Edits to a nanobody directed at a plasmid stabilization system protein

The target is a plasmid stabilization system protein from Calycomorphotria hydatis, and the site is a largely helical surface with adjoining strand and loop residues. All structures and binding outcomes described here are computed predictions, not measurements.

Target sequence: MGRVRWTSAARQDLVDTLRYLAKENEQAARNFVNRLELKESIYTHQPDMGSFFPGLTDEIRYFVVSGYVVLYVTENDGIAIIRLVHGSRDIASLLS

Starting nanobody (VHH) sequence: QVQLQESGGGLVQAGGSLRLSCAASRSISEFNPMNWYRQPPGMQRELVATIFSDGDTGYADSVKGRFTISRDRARNTVYLQMNSLKPEDTGVYYCNAAKIYLGLGSKEDYWGQGTQVTVSS

Predicted structure:
């Protein structure tokens, strides 16, 4: 029912994240994908469930997967994931 | 199979508080996520709050800042603390436990029978 769109930046973020996780533990990368897909399915159908990220515009919402922040915006029939970044980073600085 | 039993509903004046409980017949660690839904009179059931196995939570905009989902794994219970209640929060509240089978593209949902919450003005 709902659609998920990944921006090119977000797709690159995902590739980088999976490479990083797989270097140490292939199961960690697999677990990350499973957890991401689970939360993605929830937020795609109920975009309002994500909180607005502090310091960003009130259009950008987020959820967290394994310490990574998944930033998204609501679209007509789902969400667009715009970035995937480690929670220790200065996310507001990255998007400004 | 899991049985889910809600309790804690009732009649409350606007501005009041209620705490809903959802007791599960099996370990709640088997499910991801655990959810609260509500069905207002004459409306479709809507997701209100979710708690994931990693402890992360989500809330519908209409309840953010007023409702808090939590769990007690030792008691196999999920809670919904409802503060600053409004008449529009009136409805039947359902506990939901999900199992998502990602490799199969399928999902199992288990539902309680619901508990009525009525908020008077």
């Amino acid at each position: 029912m709902g659609r998920v769109r990944w921006t090119s930046a977000a797709r690159q973020d995902l590739v980088d994240t999976l490479r990083y996780l797989a270097k140490e533990n292939e199961q960690a990368a697999r677990n990350f994908v499973n957890r991401l897909e689970l939360k993605e399915s929830i937020y795609t159908h109920q975009p309002d469930m994500g909180s607005f990220f502090p310091g960003l515009t009130d259009e950008i919402r987020y959820f967290v997967v394994s310490g990574y922040v998944v930033l998204y915006v609501t679209e007509n029939d789902g969400i667009a994931i715009i970035r995937l970044v480690h929670g220790s980073r200065d996310i507001a600085s990255l998007l400004s | 199979q899991v049985q889910l039993q809600e309790s804690g509903g009732g009649l409350v004046q606007a501005g009041g508080s209620l705490r809903l409980s959802c007791a599960a017949s099996r370990s709640i660690s088997e499910f991801n996520p655990m959810n609260w839904y509500r069905q207002p009179p004459g409306m479709q059931r809507e997701l209100v709050a979710t708690i994931f196995s990693d402890g992360d939570t989500g809330y519908a905009d209409s309840v953010k800042g007023r409702f808090t989902i939590s769990r007690d794994r030792a008691r196999n219970t999920v809670y919904l603390q409802m503060n600053s209640l409004k008449p529009e929060d009136t409805g039947v509240y359902y506990c939901n436990a999900a199992k998502i089978y990602l490799g199969l593209g399928s999902k199992e949902d288990y539902w309680g029978q619901g508990t009525q919450v009525t908020v008077s003005s």

Numbering is sequential along each chain and follows no antibody convention. The site runs from the target's Asn34 to Met49 and onward, taking in Arg61 and Val64 to Ser66. Every edit is made in the nanobody, and each mutant is built on and compared with the incumbent, the best design so far.

Mutant 1. G58R replaces a CDR2 glycine that only grazes the target's Tyr43 and Met49. In terms of predicted binding, the edit is a large step backward from the incumbent. No reliable pose emerges, so new contacts cannot be assigned. A long, charged side chain probably does not fit where glycine lies so close to the target.

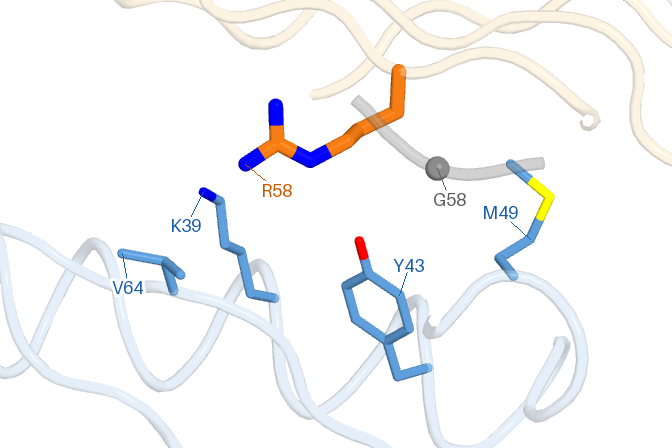
The G58R edit, with the old residue in gray, the new one in orange and the target's Lys39, Tyr43, Met49 and Val64 in blue. Each close-up shows one of several predicted models, with close polar atoms joined by dashes; a bond that most other predictions lack is treated as absent in the text.

Mutant 2. G58A replaces the same glycine, with its faint contacts to the target's Tyr43 and Met49. In this variant, predicted recognition of the target is better. Ala58 packs against both residues, although the binder's Thr50 loosens from Met49. A methyl group seems to fill a small hydrophobic gap without crowding it. This mutant becomes the incumbent.

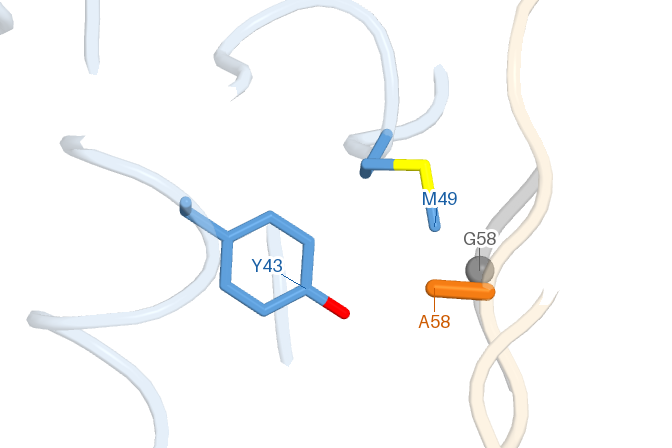
The G58A edit beside the target's Tyr43 and Met49.

Mutant 3. T50S removes a methyl group from a CDR2 threonine in light contact with the target's Ile42 and Met49. Against the target, the T50S form is predicted to perform worse than the incumbent. Ser50 reaches only Met49, and the binder's Phe52 stops packing on the target's Tyr43. The methyl may help to hold this nonpolar cluster together.

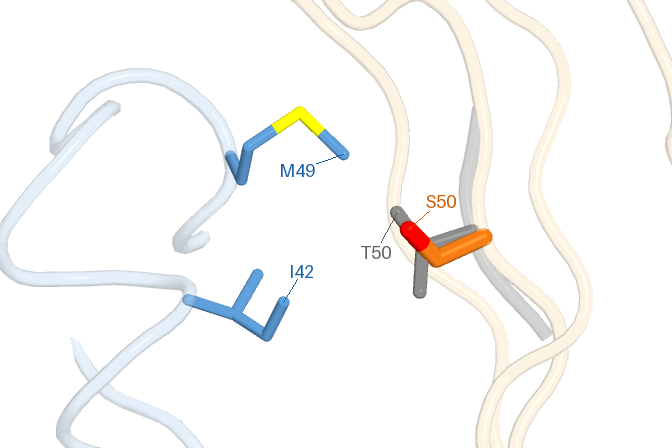
The T50S edit beside the target's Ile42 and Met49.

Mutant 4. D54E, I100V and L102Y are made together. In CDR2, Asp54 forms a salt bridge with the target's Lys39. In CDR3, Ile100 brushes the target's Leu38 and Ser41, while Leu102 rests on Asn34, Glu37 and Leu38. In terms of predicted binding, the combination is an improvement over the incumbent. Glu54 gives up the bridge for slight contact with the target's Arg35, Val100 still brushes Leu38, and Tyr102 packs on Asn34 and hydrogen-bonds to its backbone. The binder's Pro33 gains packing on Leu38, while Phe52 loses it on Leu38 and Tyr43. The new hydrogen bond may help, but no edit can be credited alone. All three are carried forward.

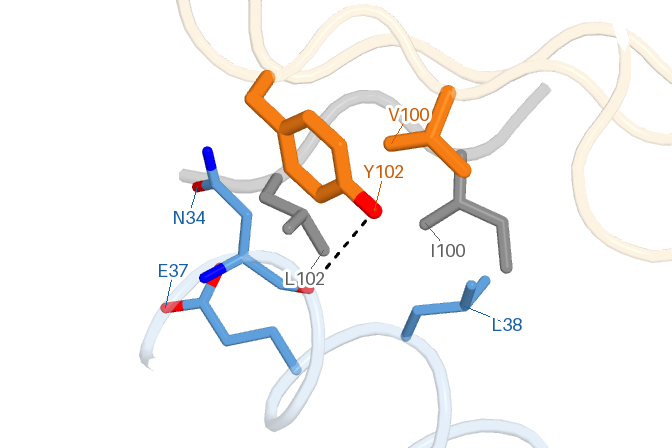
The L102Y and I100V edits near the target's Asn34, Glu37 and Leu38, with the old binder laid onto the new pose.

Mutant 5. Y59L alters a CDR2 tyrosine at the fringe of the target's Asp48 and Met49. In this variant, predicted recognition of the target is intact. Leu59 makes the same marginal contacts, suggesting that the aromatic ring contributes little. The incumbent stays.

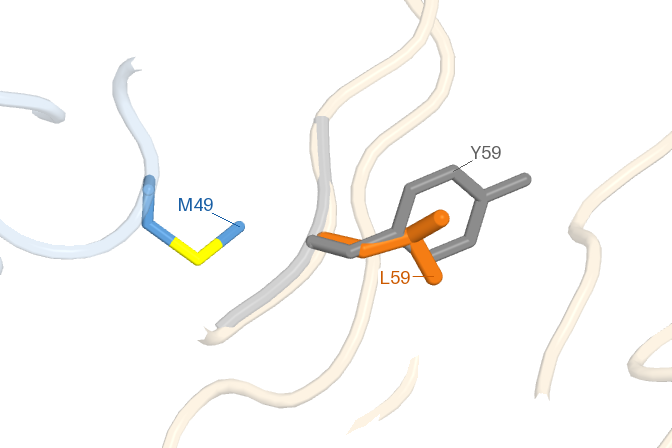
The Y59L edit beside the target's Met49.

Mutant 6. P33W, Y59M and Y102N are combined. Pro33, in CDR1, packs on the target's Leu38 and Ile42, Tyr59 skims Asp48 and Met49, and Tyr102 holds Asn34 by packing and a hydrogen bond. Against the target, this form is predicted to perform worse than the incumbent. Trp33 and Met59 keep their predecessors' partners, but Asn102 has no stable contact. Added packing by the binder's Leu47, Phe52 and Val100 does not compensate. Losing the hold on Asn34 is a plausible cause, though the bulk of tryptophan could also matter.

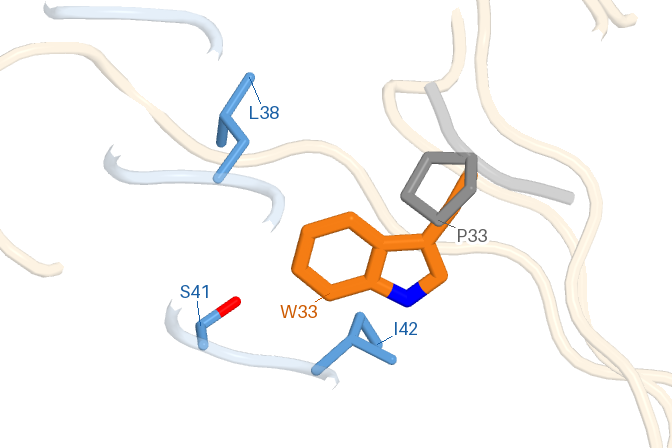
The P33W edit beside the target's Leu38, Ser41 and Ile42.

Mutant 7. F52H, Y59E and V100A are combined. Phe52, in CDR2, lies against the target's Lys39 and Ile42, Tyr59 skims Asp48 and Met49, and Val100 brushes Leu38. In terms of predicted binding, the set is a large step backward from the incumbent. His52 keeps Lys39 and hydrogen-bonds to the target's Tyr43 but leaves Ile42. Glu59 remains peripheral, and Ala100 loses steady contact. New contacts from the binder's Thr50 and Glu54 do not rescue the design. A polar ring may suit Ile42 poorly, and Glu59 brings a like charge near Asp48, but these effects cannot be separated.

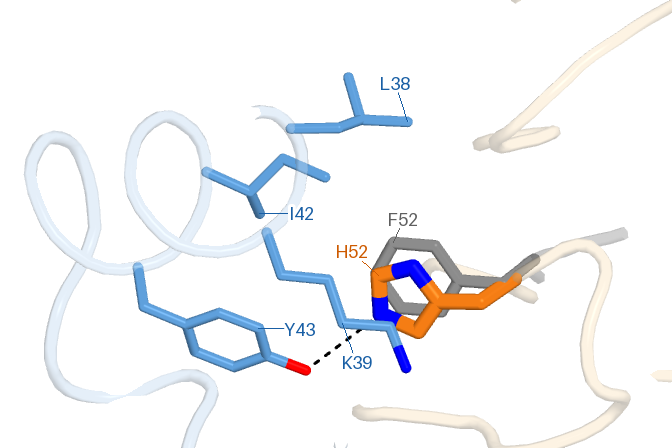
The F52H edit among the target's Leu38, Lys39, Ile42 and Tyr43.

Mutant 8. Y59Q puts a polar amide in place of the tyrosine that skims the target's Asp48 and Met49. In this variant, recognition of the target is predicted to be essentially unchanged. Gln59 touches both just as lightly. Since leucine is also tolerated, this side chain appears to matter little, and the incumbent stays.

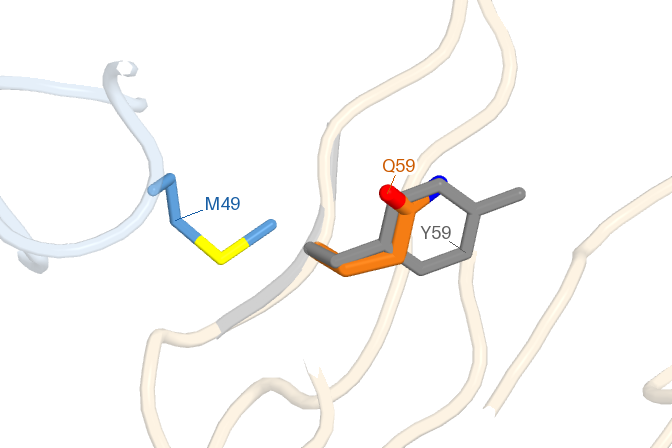
The Y59Q edit beside the target's Met49.

Mutant 9. F52M exchanges the ring that packs on the target's Lys39 and Ile42 for a flexible chain. Against the target, the F52M form is predicted to perform far worse than the incumbent. Met52 packs on Leu38 and Lys39 but not Ile42, which also loses its contact with the binder's Pro33. Hydrophobicity alone is apparently not enough here.

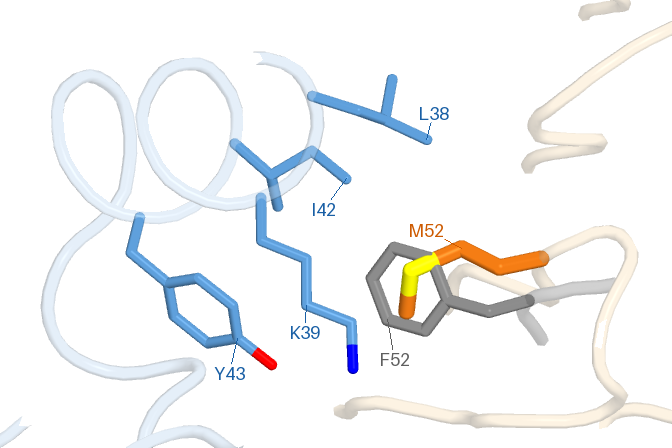
The F52M edit among the target's Leu38, Lys39, Ile42 and Tyr43.

Mutant 10. F52L substitutes a branched aliphatic side chain for the same ring on the target's Lys39 and Ile42. In terms of predicted binding, the edit is a major setback relative to the incumbent. Leu52 likewise trades Ile42 for Leu38, and the binder's Pro33 no longer packs on either, although Thr50 gains Met49. Every replacement at position 52 loses Ile42, suggesting that it takes a broad, flat, nonpolar ring to cover that residue and the aliphatic stem of Lys39 together.

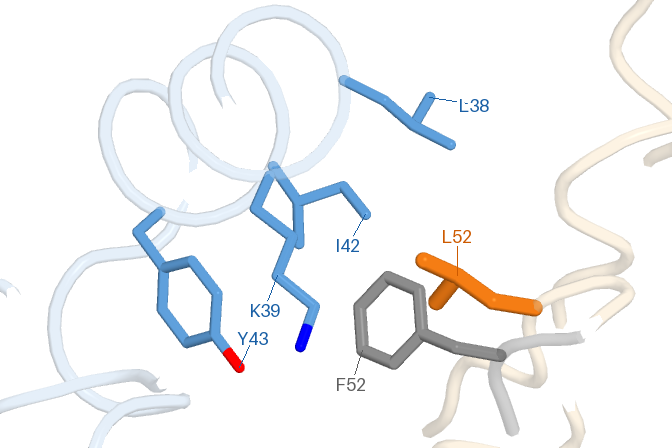
The F52L edit among the target's Leu38, Lys39, Ile42 and Tyr43.

Mutant 11. E54G removes a side chain that just reaches the target's Arg35. In this variant, predicted recognition of the target is poorer. Gly54 makes no lasting contact. Even a loosely placed carboxylate may benefit from the arginine's charge, and glycine may also make the loop more mobile.

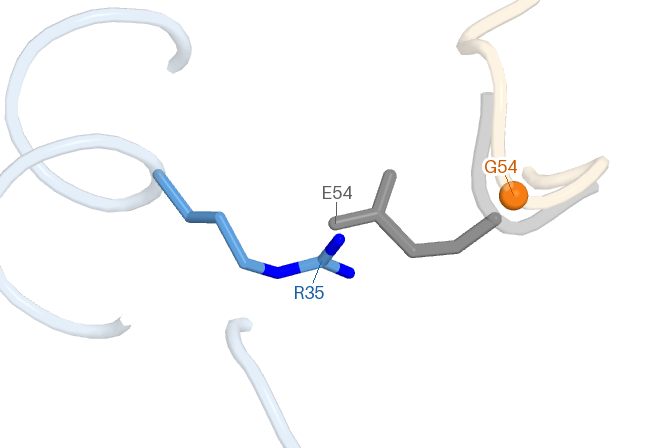
The E54G edit near the target's Arg35.

Mutant 12. S53D places an acid at a CDR2 position with no steady target contact. Against the target, the S53D form is predicted to perform better than the incumbent. Asp53 forms a salt bridge with the target's Arg35. The binder's Glu54 now also packs and pairs with Arg35, and hydrogen-bonds to the side chain and backbone of the target's Ser66. The added charge seems to anchor the loop and bring its neighbor into position. This mutant becomes the incumbent.

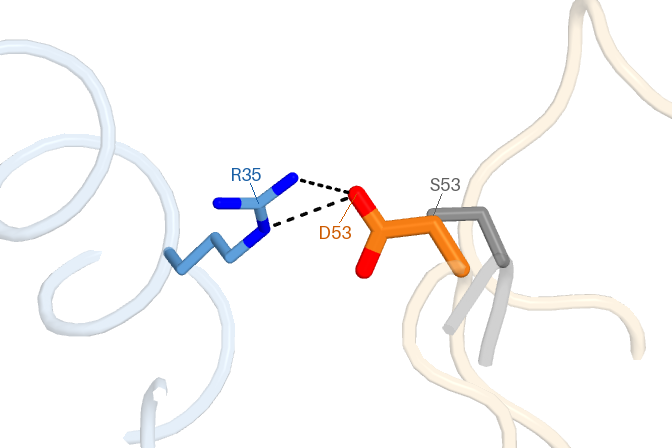
The S53D edit beside the target's Arg35.

Mutant 13. N32E alters a CDR1 asparagine that grazes the target's Leu38. In terms of predicted binding, the edit is a step backward from the incumbent. Glu32 packs on Leu38 and forms its own salt bridge with the target's Arg35, but the binder's Glu54 and Asp56 lose their packing on Ser66 and Val64, respectively. Another acid at this arginine may disturb the arrangement of CDR2, so a new salt bridge need not be a net gain.

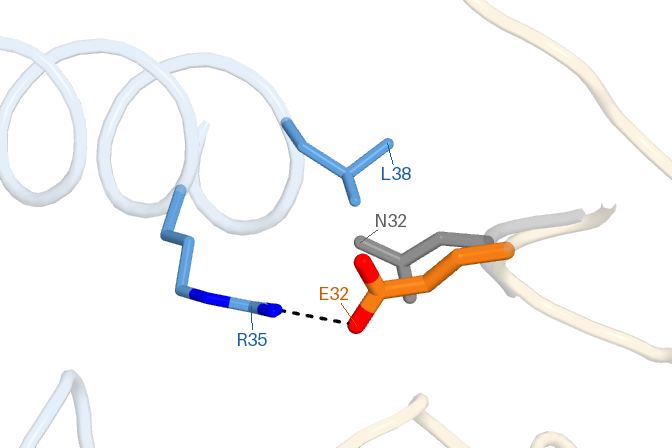
The N32E edit beside the target's Arg35 and Leu38.

Mutant 14. E54Q neutralizes the glutamate that pairs with the target's Arg35 and hydrogen-bonds to Ser66. In this variant, predicted recognition of the target is poorer. Gln54 retains only the packing on Arg35, and the binder's Asp56 slips off the target's Val64. Glutamine is nearly the same size as glutamate, so the charge is probably what matters.

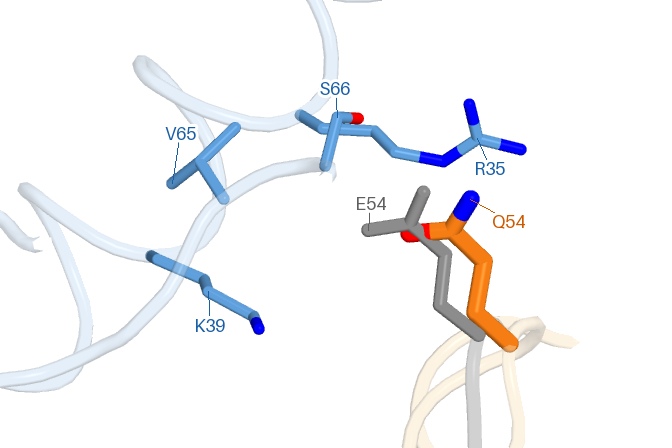
The E54Q edit among the target's Arg35, Lys39, Val65 and Ser66.

Mutant 15. A58S adds a hydroxyl to the alanine packed against the target's Tyr43 and Met49. Against the target, the A58S form is predicted to perform on a par with the incumbent. Ser58 keeps both contacts and adds a hydrogen bond to Tyr43, whose benefit may be offset by the cost of burying a polar group. Alanine is retained.

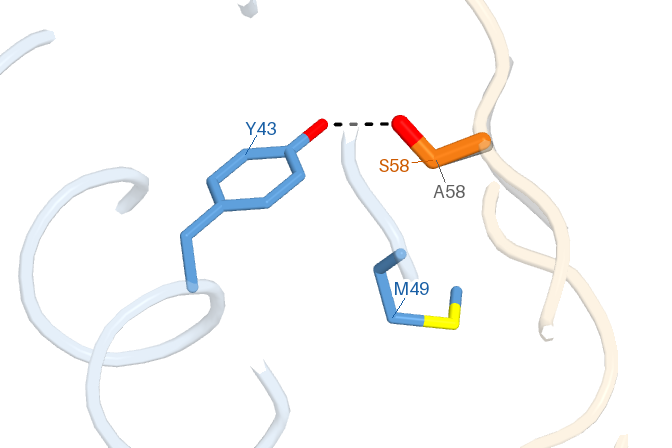
The A58S edit beside the target's Tyr43 and Met49.

Mutant 16. A58D, V100L and G105R are combined. Ala58 packs on the target's Tyr43 and Met49, Val100 brushes Leu38, and Gly105, in CDR3, has no steady partner. In terms of predicted binding, the set is a step backward from the incumbent. Asp58 makes the same contacts as serine, Leu100 packs on Leu38, and Arg105 remains unengaged. The binder's Thr50 gains Met49, while Asp56 loses the target's Val64. A partly buried charge at position 58 may be costly, but this mutant does not isolate it.

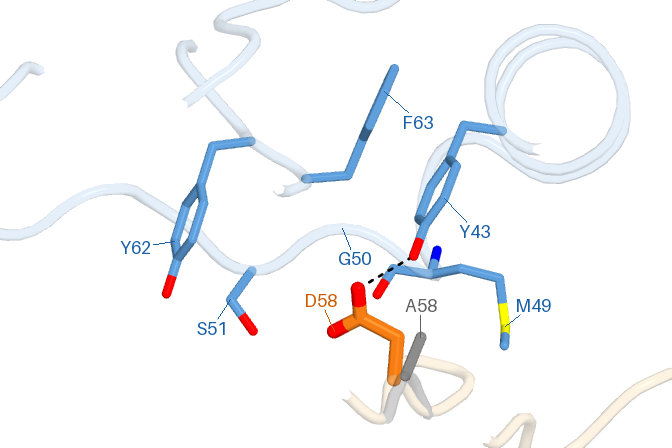
The A58D edit among the target's Tyr43, Met49, Gly50, Ser51, Tyr62 and Phe63.

Mutant 17. N32L puts a hydrophobic side chain where asparagine grazes the target's Leu38. In this variant, predicted recognition of the target is much poorer. Leu32 makes no stable contact, the binder's Pro33 leaves the target's Ile42, and Tyr102 loses its hydrogen bond to Asn34. Both replacements of Asn32 disturb contacts elsewhere, so it may help to shape the binding loops.

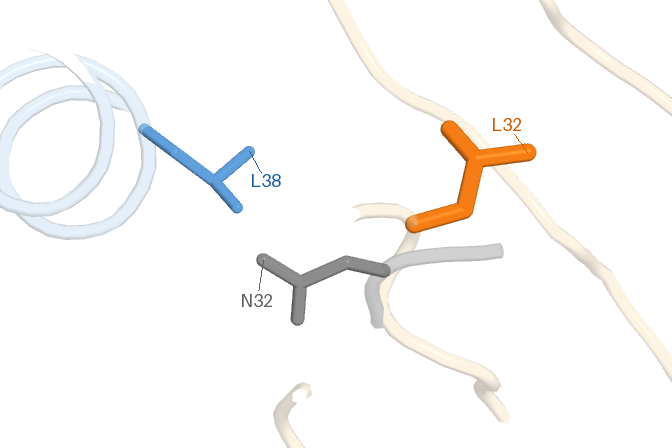
The N32L edit near the target's Leu38.

The best design overall is mutant 12, which carries S53D, D54E, G58A, I100V and L102Y. It is predicted to bind far better than the starting nanobody, with a confidently modelled interface.

Final sequence: QVQLQESGGGLVQAGGSLRLSCAASRSISEFNPMNWYRQPPGMQRELVATIFDEGDTAYADSVKGRFTISRDRARNTVYLQMNSLKPEDTGVYYCNAAKVYYGLGSKEDYWGQGTQVTVSS

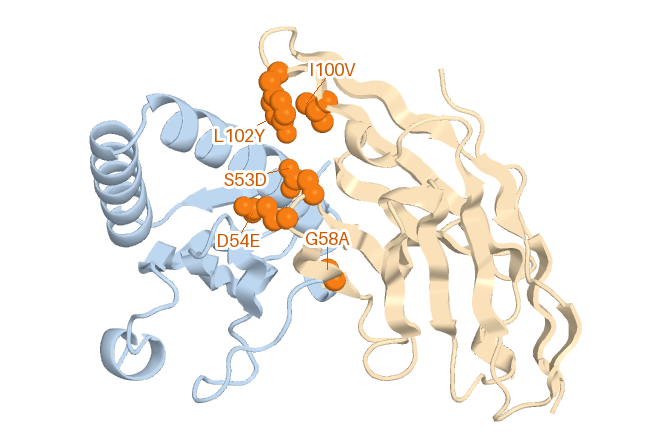
The final complex, with the target in pale blue, the binder in pale orange and the side chains that differ from the start as orange spheres.

The predictions favor a binder with a closely fitted nonpolar core bordered by acids. Phe52 covers the target's Lys39 and Ile42, Pro33 sits on Leu38 and Ile42, and a small, uncharged residue at position 58, alanine or serine, fits against Tyr43 and Met49. Carboxylates at binder positions 53 and 54 engage the target's Arg35, the latter also reaching Ser66, while Asp56 pairs with Lys39. Tyr102 holds the target's Asn34, although its contribution is never isolated. The framework's Leu47, Asp61 and Lys64, none of them edited, meet the target around Gln46 to Gly50 and at Arg61.

The predictions also favor keeping the binder's Asn32 and Thr50 despite their slight contacts, whereas position 59 accepts leucine or glutamine. They argue against replacing the ring of Phe52 with an aliphatic chain, putting arginine at position 58, removing the charge at position 54, or bringing a further acid to the target's Arg35 from position 32.